# Side-chain swaps in a minibinder against a heavy-metal-associated domain protein

The target is a heavy-metal-associated domain-containing protein from Pseudomonadota.

Target sequence: MRAFVCAAGFLLAIHGPPANACGHCVEDKIAAVYDHVIVTKAQAQGHPVAFFAIDGEIVQDETTRRAIETMVRSTNGVDQDSVRVSLELASISFSFDPKRARIAAVVNALGTRLSSKNLRLLELKILDHALPLKAVRTSPS

Starting binder sequence: GRRYRIDLPFLLIKPREDEDGNDITVAAFNALVYDLDTGKEEQIYGRFERYGDEYEQPPYYVSEEAREFIEEVKELIEAQ

Predicted structure:
């Protein structure tokens, strides 16, 4: 753990996406913040899971990640233990209680808080149910 | 050898175009890796691009943790 946990990842953020047609693929951003345990738990509670891209210039460090995570966790209606943040892919996910807040209200409140950092939310996907497992594999030996 | 299990709860396959306009298929994934000796669970993610019938190592992005399991995940996706 200790010898391999160096805080050096922020130096690679300047390599932008390749000059491909898919530069900011929705699929990659969702995959980076998908957590099957969270989605399954949210489904059991009747809580949807929302996926958003973060548009804007993001400082690639742990302080920034925790600040964004805290903003999302503190937003009314968001399930506190459900928040995932990827600075690398500039995406977030969370589940929310639709009886406490509609997604539009959550997005508006969170968007206002993020605007102070010159960041905006772009909706990617909202899941109402857990996806079925596609496959399972066990190591050969 | 390490004893592990890989579950594939997220797989999104979509047609796309590369920068030259060629048709490709993107397979974006999020997988659960269970260490069967320790009981630890880890989520890994990444994507593959397919030209024709073969998936390739994505040129752009995989999680650092996925690099250890990338060939296993690729085979699992190809079996779908």
């Amino acid at each position: 753990m200790r010898a391999f946990v160096c805080a050096a990842g922020f130096l690679l953020a300047i390599h932008g996406p390749p000059a491909n047609a898919c530069g900011h693929c929705v699929e990659d951003k969702i995959a980076a913040v998908y957590d099957h345990v969270i989605v399954t738990k949210a489904q059991a509670q009747g809580h949807p899971v929302a996926f958003f891209a973060i548009d804007g210039e993001i400082v690639q460090d742990e302080t920034t990640r925790r600040a964004i995570e805290t903003m999302v966790r503190s937003t009314n209606g968001v399930d506190q233990d459900s928040v995932r943040v990827s600075l690398e892919l500039a995406s977030i996910s969370f589940s929310f209680d639709p009886k406490r807040a509609r997604i539009a209200a959550v997005v508006n409140a969170l968007g206002t808080r993020l605007s102070s950092k010159n960041l905006r939310l772009l909706e990617l996907k909202i899941l109402d149910h857990a996806l079925p497992l596609k496959a399972v594999r066990t190591s050969p030996s | 050898g390490r004893r592990y299990r890989i579950d594939l709860p997220f797989l999104l396959i979509k047609p796309r175009e590369d920068e030259d306009g060629n048709d490709i298929t993107v397979a974006a994934f999020n997988a659960l890796v269970y260490d069967l000796d320790t009981g630890k669970e880890e989520q890994i993610y990444g994507r593959f691009e397919r030209y024709g019938d073969e998936y390739e190592q994505p040129p752009y992005y995989v999680s650092e943790e996925a690099r250890e399991f990338i060939e296993e995940v690729k085979e699992l996706i190809e079996a779908q």

All structures and binding outcomes here are computed, not measured.

## The first strand and nearby contacts

The first candidate puts glutamate in place of Asp7, a first-strand binder residue resting on the target's Leu133. Against the starting design, predicted binding is about a tie. The longer side chain keeps its charge and lies against the target's Val136 instead, apparently an even trade. The starting design remains the baseline.

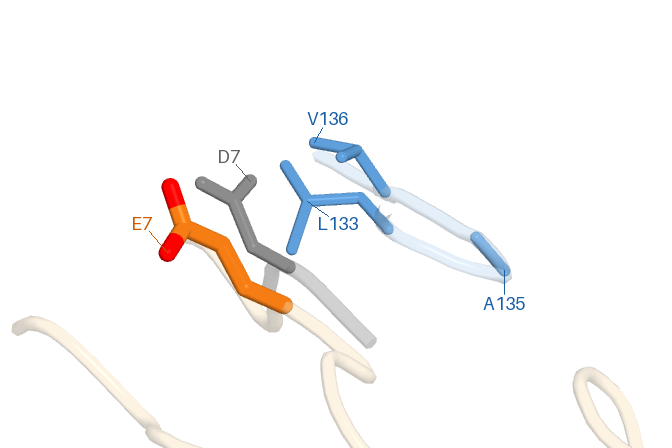
Glutamate in place of Asp7 near Leu133, Ala135 and Val136, with the old side chain gray, the new one orange and target residues blue. The close-ups each come from a single predicted structure, whose polar contacts are dashed; the text goes by what most predictions agree on, which may be fewer bonds.

Next comes aspartate in place of Leu8, which packs against the target's Lys134 and Ala135 and forms backbone hydrogen bonds with both. The binder is predicted to hold the target less tightly, and no reliable pose emerges. A short, charged side chain is probably a poor substitute for hydrophobic packing beside paired backbones. The swap is dropped.

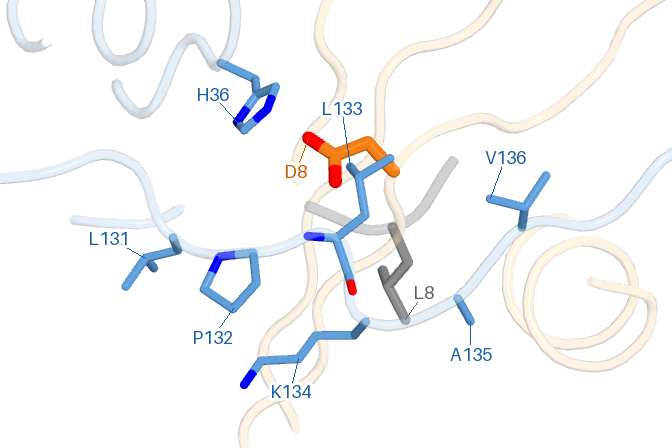
Aspartate in place of Leu8, overlaid on the baseline pose near the target's Leu133, Lys134 and Ala135.

This candidate has glutamine in place of Tyr4, tyrosine in place of Glu19 and valine in place of Tyr61. Tyr4 hydrogen-bonds and packs with the target's Ser139, while in the binder's loops Glu19 grazes target Asn20 and Tyr61 lies on target Glu88 and Leu89. Predicted binding is weaker, with an uncertain pose. Lost aromatic packing may matter, but the swaps cannot be separated, and none is kept.

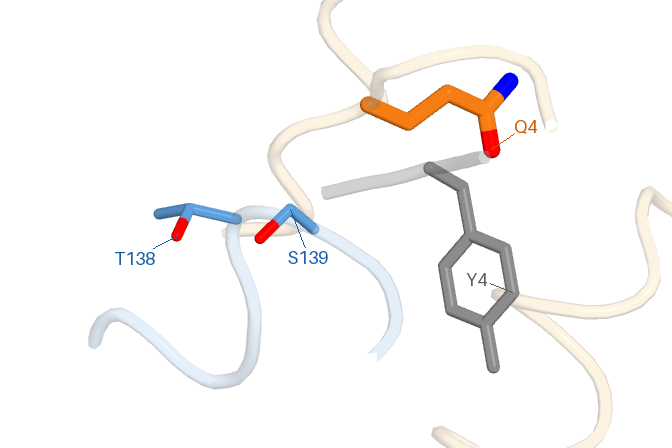
Glutamine in place of Tyr4, beside the target's Thr138 and Ser139.

The binder now takes asparagine in place of Phe10, threonine in place of Glu19 and arginine in place of Gln43. Phe10, on the second strand, sits against the target's Ile30, Ala31, Tyr34 and Leu131. Glu19 skims target Asn20, and fourth-strand Gln43 hydrogen-bonds to target Asp35. The prediction flags a possible affinity loss, and the baseline stays. The placement is unclear, though a small amide would plausibly cover that hydrophobic patch poorly.

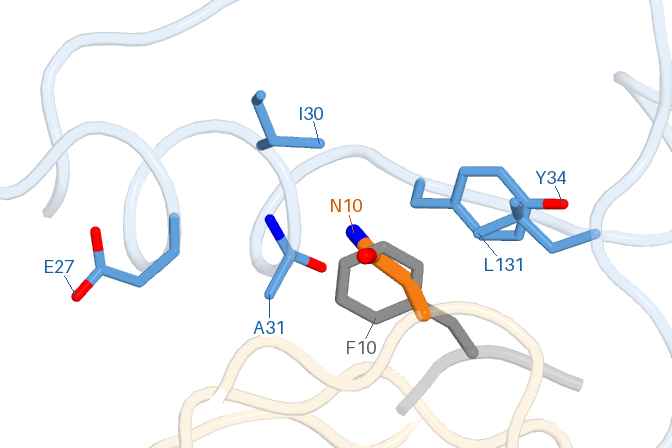
Asparagine in place of Phe10, with the target's Ile30, Ala31, Tyr34 and Leu131.

Arginine in place of Leu8 comes with glycine in place of Arg16 and serine in place of Ala28. Leu8 lies on the target's Lys134 and Ala135; Arg16 forms a salt bridge with target Glu27, which Ala28 also touches. The predicted advantage goes to the baseline, and the candidate has no dependable pose. Losing the salt bridge or placing a positive charge near target Lys134 could each contribute.

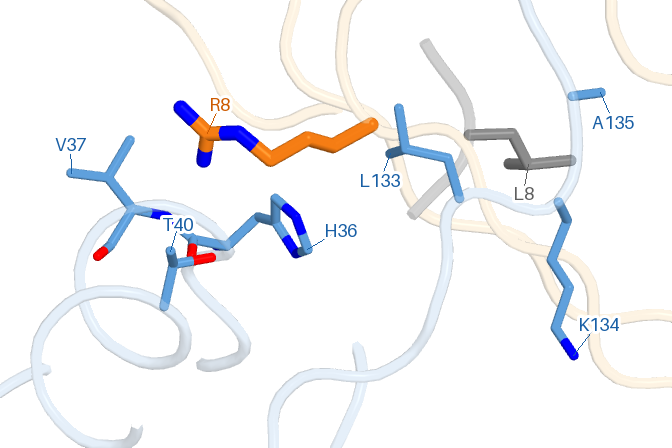
Arginine in place of Leu8, overlaid on the baseline pose near the target's His36, Lys134 and Ala135.

Another candidate combines phenylalanine in place of Tyr4, phenylalanine in place of Leu8 and aspartate in place of Glu75. The old residues meet the target at Ser139, at Lys134 and Ala135, and through a salt bridge from the binder's helix to Arg137, respectively. Modelled binding appears less tight, so the set is discarded. The pose is unresolved; even these chemically mild swaps may spoil the fit through altered bulk or reach.

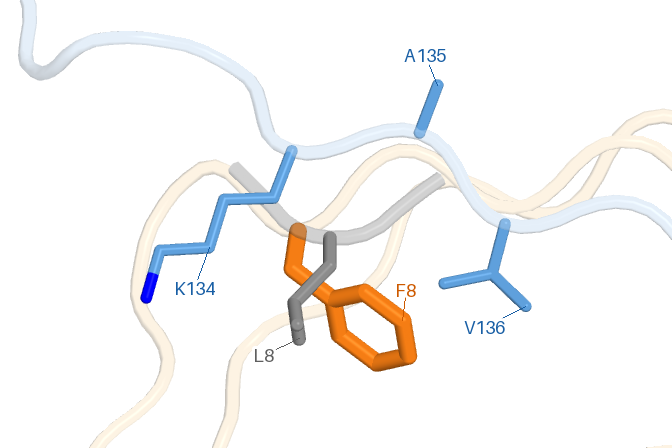
Phenylalanine in place of Leu8, beside the target's Lys134, Ala135 and Val136.

Proline goes in place of Ile6, whose backbone hydrogen-bonds with that of the target's Arg137. Computed binding is weaker, with no convincing pose. Proline lacks an amide hydrogen and fits poorly within a strand, so it probably disrupts the pairing between the chains. Ile6 stays.

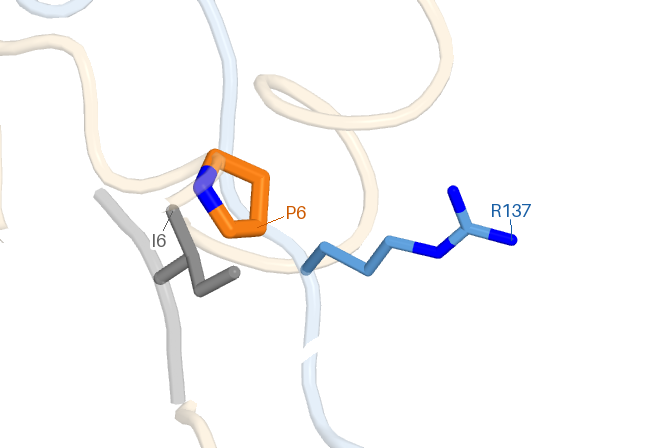
Proline in place of Ile6, overlaid on the baseline pose beside the target's Arg137.

## The sheet face and its adjoining loops

The next swap is arginine in place of Tyr45, a fourth-strand residue that packs on the target's Ala32. The model flags a possible loss of affinity and cannot place the binder with confidence. A flat ring likely covers the alanine's methyl group better than a flexible, charged chain does. The baseline keeps tyrosine.

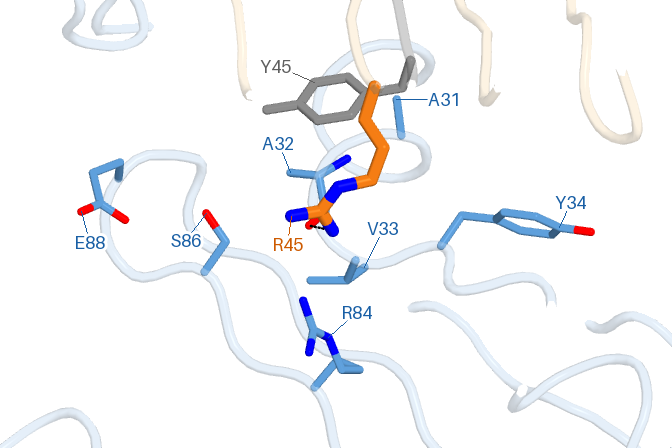
Arginine in place of Tyr45, near the target's Ala32, Arg84 and Glu88.

This candidate carries lysine in place of Asp7, alanine in place of Pro9 and lysine in place of Arg47. Asp7 touches the target's Leu133, the loop residue Pro9 nestles against target Tyr34, His36 and Leu133, and Arg47 forms a salt bridge with target Asp28. The baseline has the predicted advantage and is retained. With no trustworthy pose, a looser loop, the charge reversal and a changed salt bridge all remain possible causes.

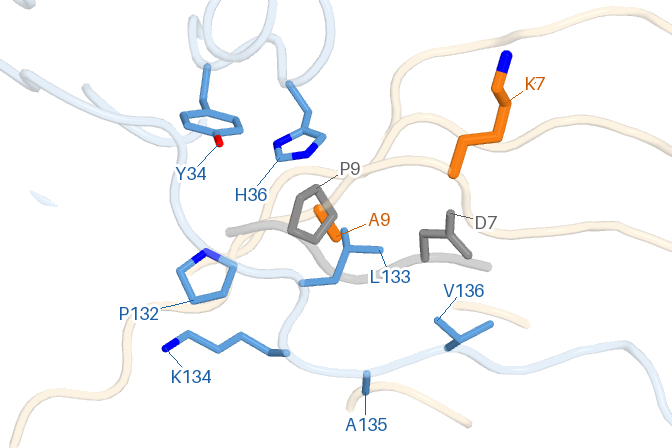
Alanine in place of Pro9 and lysine in place of Asp7, overlaid on the baseline pose near the target's Tyr34, His36 and Leu133.

Tyrosine goes in place of each of Leu8, Leu11 and Glu19. Both leucines touch the target's Lys134, Leu8 also meets target Ala135, and Glu19 brushes target Asn20. The binder is predicted to bind less tightly, and its position is uncertain. Added rings around target Lys134 may crowd the strand pairing. None of the swaps carries forward.

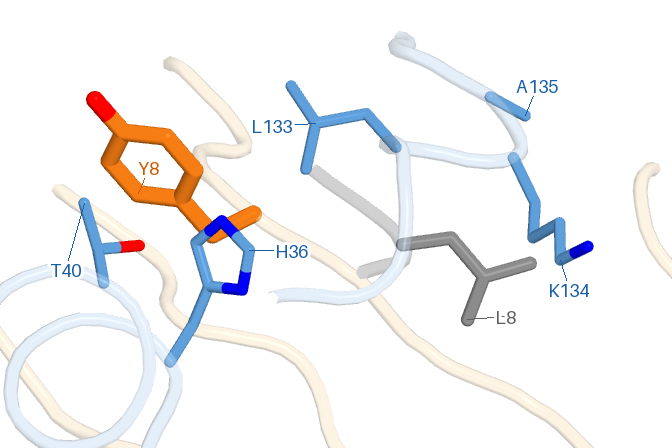
Tyrosine in place of Leu8, overlaid on the baseline pose near the target's His36, Lys134 and Ala135.

Glutamate in place of Asp7 returns, joined by lysine in place of Glu17 and glutamine in place of Glu41. Asp7 rests on the target's Leu133, second-strand Glu17 has no persistent partner, and fourth-strand Glu41 just reaches target Val37. Predicted binding is stronger, and this candidate becomes the baseline. Glu7 stays on target Leu133, while Lys17 and Gln41 only graze target Ala21 and Val37. These contacts do not explain the gain. Since Glu7 alone tied, reduced negative charge facing the target's acidic residues may help.

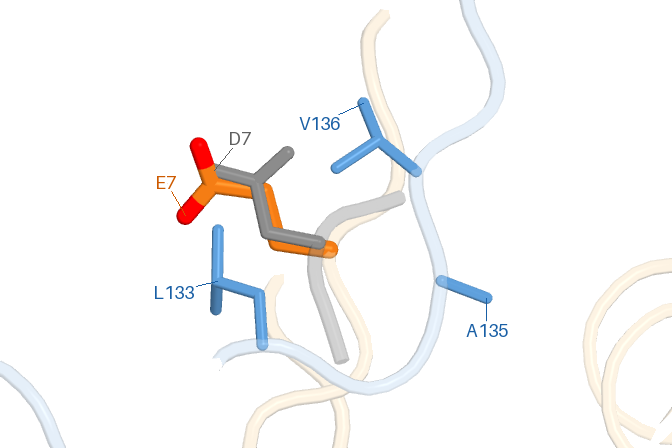
Glutamate in place of Asp7, with the target's Leu133, Ala135 and Val136.

The new baseline receives glutamine in place of Ile6, tryptophan in place of Pro9 and methionine in place of Glu72. Ile6 pairs with the backbone of the target's Arg137, the helix residue Glu72 forms a salt bridge with that arginine, and Pro9 meets target Tyr34, His36 and Leu133. The prediction flags a possible large affinity loss, without a settled pose. Methionine cannot keep the salt bridge, and tryptophan may overfill the proline's site. All are dropped.

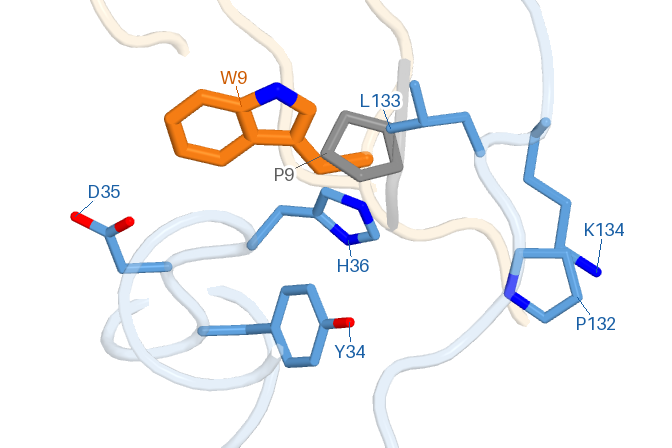
Tryptophan in place of Pro9, among the target's Tyr34, His36 and Leu133.

Next are arginine in place of Phe10, alanine in place of Leu11 and glutamate in place of Leu76. Phe10 covers the target's Ile30, Ala31, Tyr34 and Leu131, Leu11 now only skims target Lys134, and Leu76 packs from the helix onto target Ala135 and Arg137. The predicted advantage lies heavily with the baseline. No firm pose emerges, perhaps because charged groups now occupy hydrophobic packing sites.

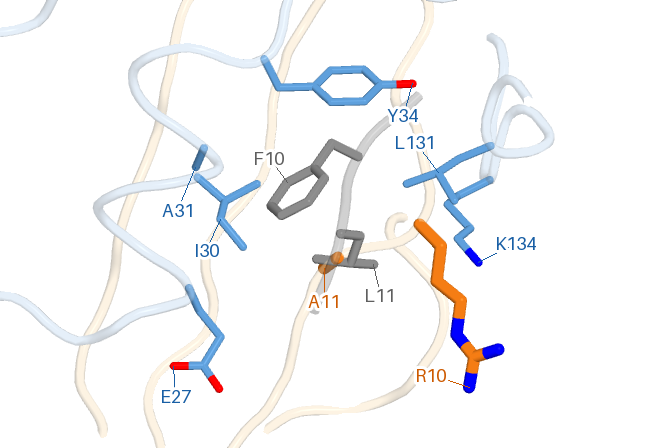
Arginine in place of Phe10 and alanine in place of Leu11, overlaid on the baseline pose near the target's Ile30, Tyr34, Leu131 and Lys134.

This candidate uses isoleucine in place of both Leu8 and Phe10, and aspartate in place of Leu11. Leu8 lies along the target's Lys134 and Ala135, Phe10 covers the patch around target Tyr34, and Leu11 lightly touches target Lys134. Modelled binding appears far less tight, and the pose is unreliable. The isoleucines stay hydrophobic, so shape may matter, although the aspartate could also be responsible. The baseline is unchanged.

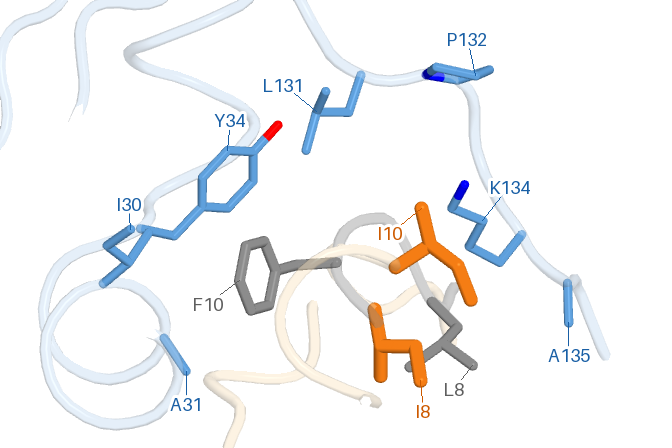
Isoleucine in place of Phe10 and Leu8, overlaid on the baseline pose near the target's Ile30, Tyr34, Lys134 and Ala135.

## The binder's helix

Aspartate goes in place of Leu76, which packs against the target's Ala135 and Arg137. Predicted binding is much weaker, with no credible pose. Despite the nearby arginine, this site seems to need nonpolar packing, and aspartate also tends to destabilize helices. Leucine stays.

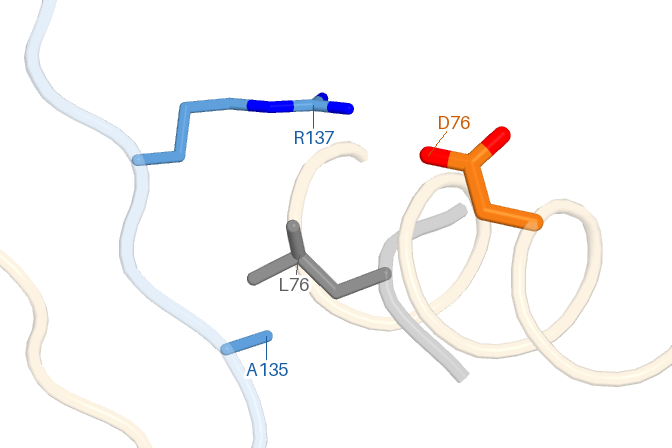
Aspartate in place of Leu76, overlaid on the baseline pose beside the target's Ala135 and Arg137.

Another candidate puts tyrosine in place of Leu76, at the same contact with the target's Ala135 and Arg137. The model flags a possible affinity loss. Tyr76 packs on target Val136 instead, as do the binder's Ile6 and Leu8, and Ile6 gains a backbone hydrogen bond to it. The binder's Arg5 leaves that valine, while Leu8 loses its packing on target Lys134 and its backbone bond to target Ala135. The larger ring seems to disturb the strand pairing, and it is not kept.

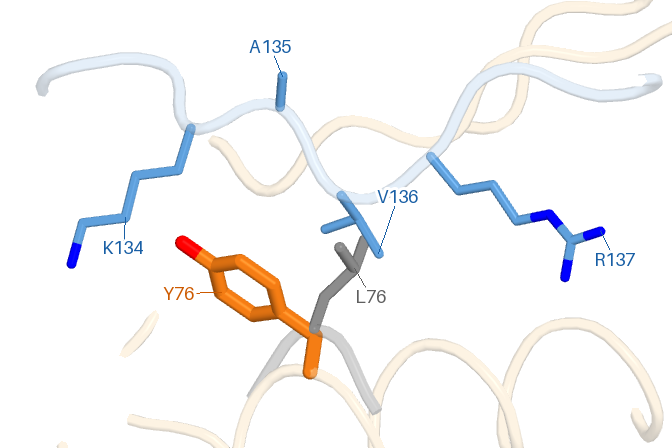
Tyrosine in place of Leu76, along the target's Lys134 to Arg137.

## The central strands and outer loops

The binder takes asparagine in place of Ala28, methionine in place of Asn30 and lysine in place of Tyr61. On the third strand, Ala28 touches the target's Glu27, and Asn30 hydrogen-bonds to the backbone of target Ala31 and Tyr34. Tyr61 now hydrogen-bonds and packs with target Glu88. The baseline holds a large predicted advantage, and the candidate's pose is indeterminate. Methionine cannot reproduce the asparagine's hydrogen bonds, one plausible cause among several.

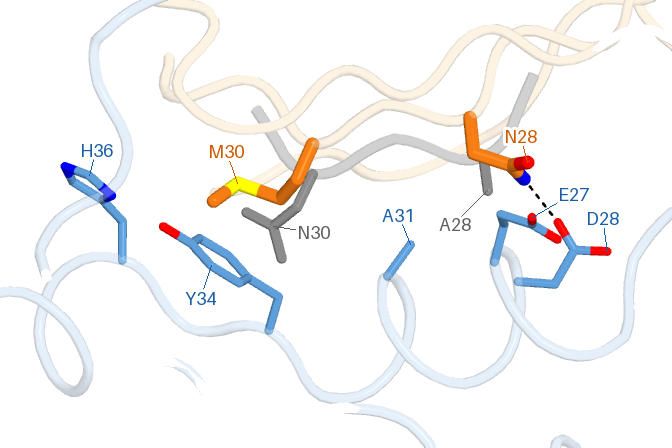
Methionine in place of Asn30 and asparagine in place of Ala28, near the target's Glu27, Ala31 and Tyr34.

Glutamate in place of Leu12 comes with asparagine in place of both Gln43 and Tyr61. Second-strand Leu12 packs on the target's Glu27, Gln43 hydrogen-bonds to target Asp35, and Tyr61 engages target Glu88. The binder is predicted to bind far more tightly, making this the baseline. The pose shifts: Glu12 still touches target Glu27, Asn43 both hydrogen-bonds and packs with target Asp35, and Asn61 has no lasting contact. Smaller side chains at 43 and 61 may let the sheet settle better, but the contacts leave the size of the gain unexplained.

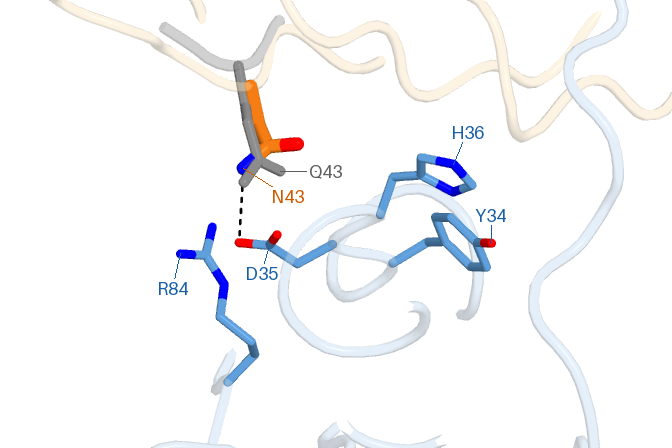
Asparagine in place of Gln43, near the target's Tyr34, Asp35, His36 and Arg84.

Phenylalanine goes in place of Glu19, which in this pose forms a salt bridge with the target's Arg2 and touches target Pro18. Computed binding is stronger, and the swap is kept. The pose shifts again, with Phe19 packing on target Pro17 and Ala21. The binder's Tyr60 now meets target Gly23, and Asn61 hydrogen-bonds to that glycine's backbone. Nonpolar packing and these added contacts probably outweigh the lost salt bridge. Earlier tyrosine and threonine swaps here came with other changes and a different baseline, so they say little about this site.

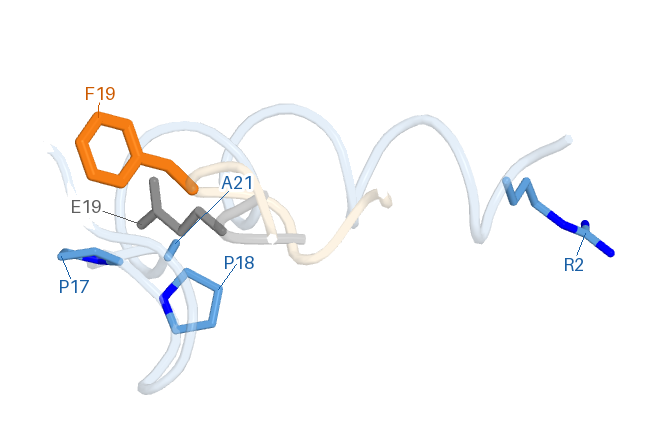
Phenylalanine in place of Glu19, with the target's Arg2, Pro17, Pro18 and Ala21.

## What the target favors

The best design overall carries Glu7, Glu12, Lys17, Phe19, Gln41, Asn43 and Asn61. It is predicted to bind far better than the starting design, with a confidently modelled interface.

Final binder sequence: GRRYRIELPFLEIKPRKDFDGNDITVAAFNALVYDLDTGKQENIYGRFERYGDEYEQPPYNVSEEAREFIEEVKELIEAQ

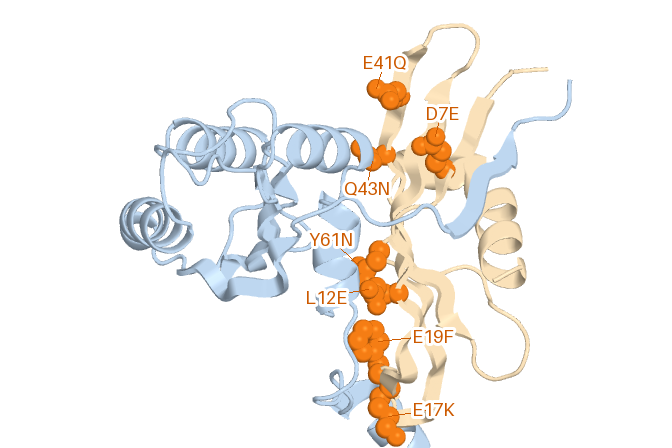
The final complex, with the target pale blue, the binder pale orange and side chains that differ from the start as orange spheres.

The predictions favor a binder strand whose positions 4, 6 and 8 pair with the target's backbone between Lys134 and Ser139. Leucines at binder positions 8 and 76 pack around target Ala135, and Tyr45 covers target Ala32. Phe10 and Pro9 fill the surface around target Tyr34, though both were changed only alongside other residues.

The favored design surrounds this packing with polar partners: Arg16 and Arg47 for the target's Glu27 and Asp28, Glu72 and Glu75 for its Arg137, Asn30 for the backbone of its Ala31 and Tyr34, and Asn43 for its Asp35. In the final pose, an aromatic ring at binder position 19 suits the target's Pro17 and Ala21, while position 7 accepts either acidic residue.

The predictions argue against proline at binder position 6, aspartate at 8 or 76, arginine at 45, and a bulky tyrosine at 76.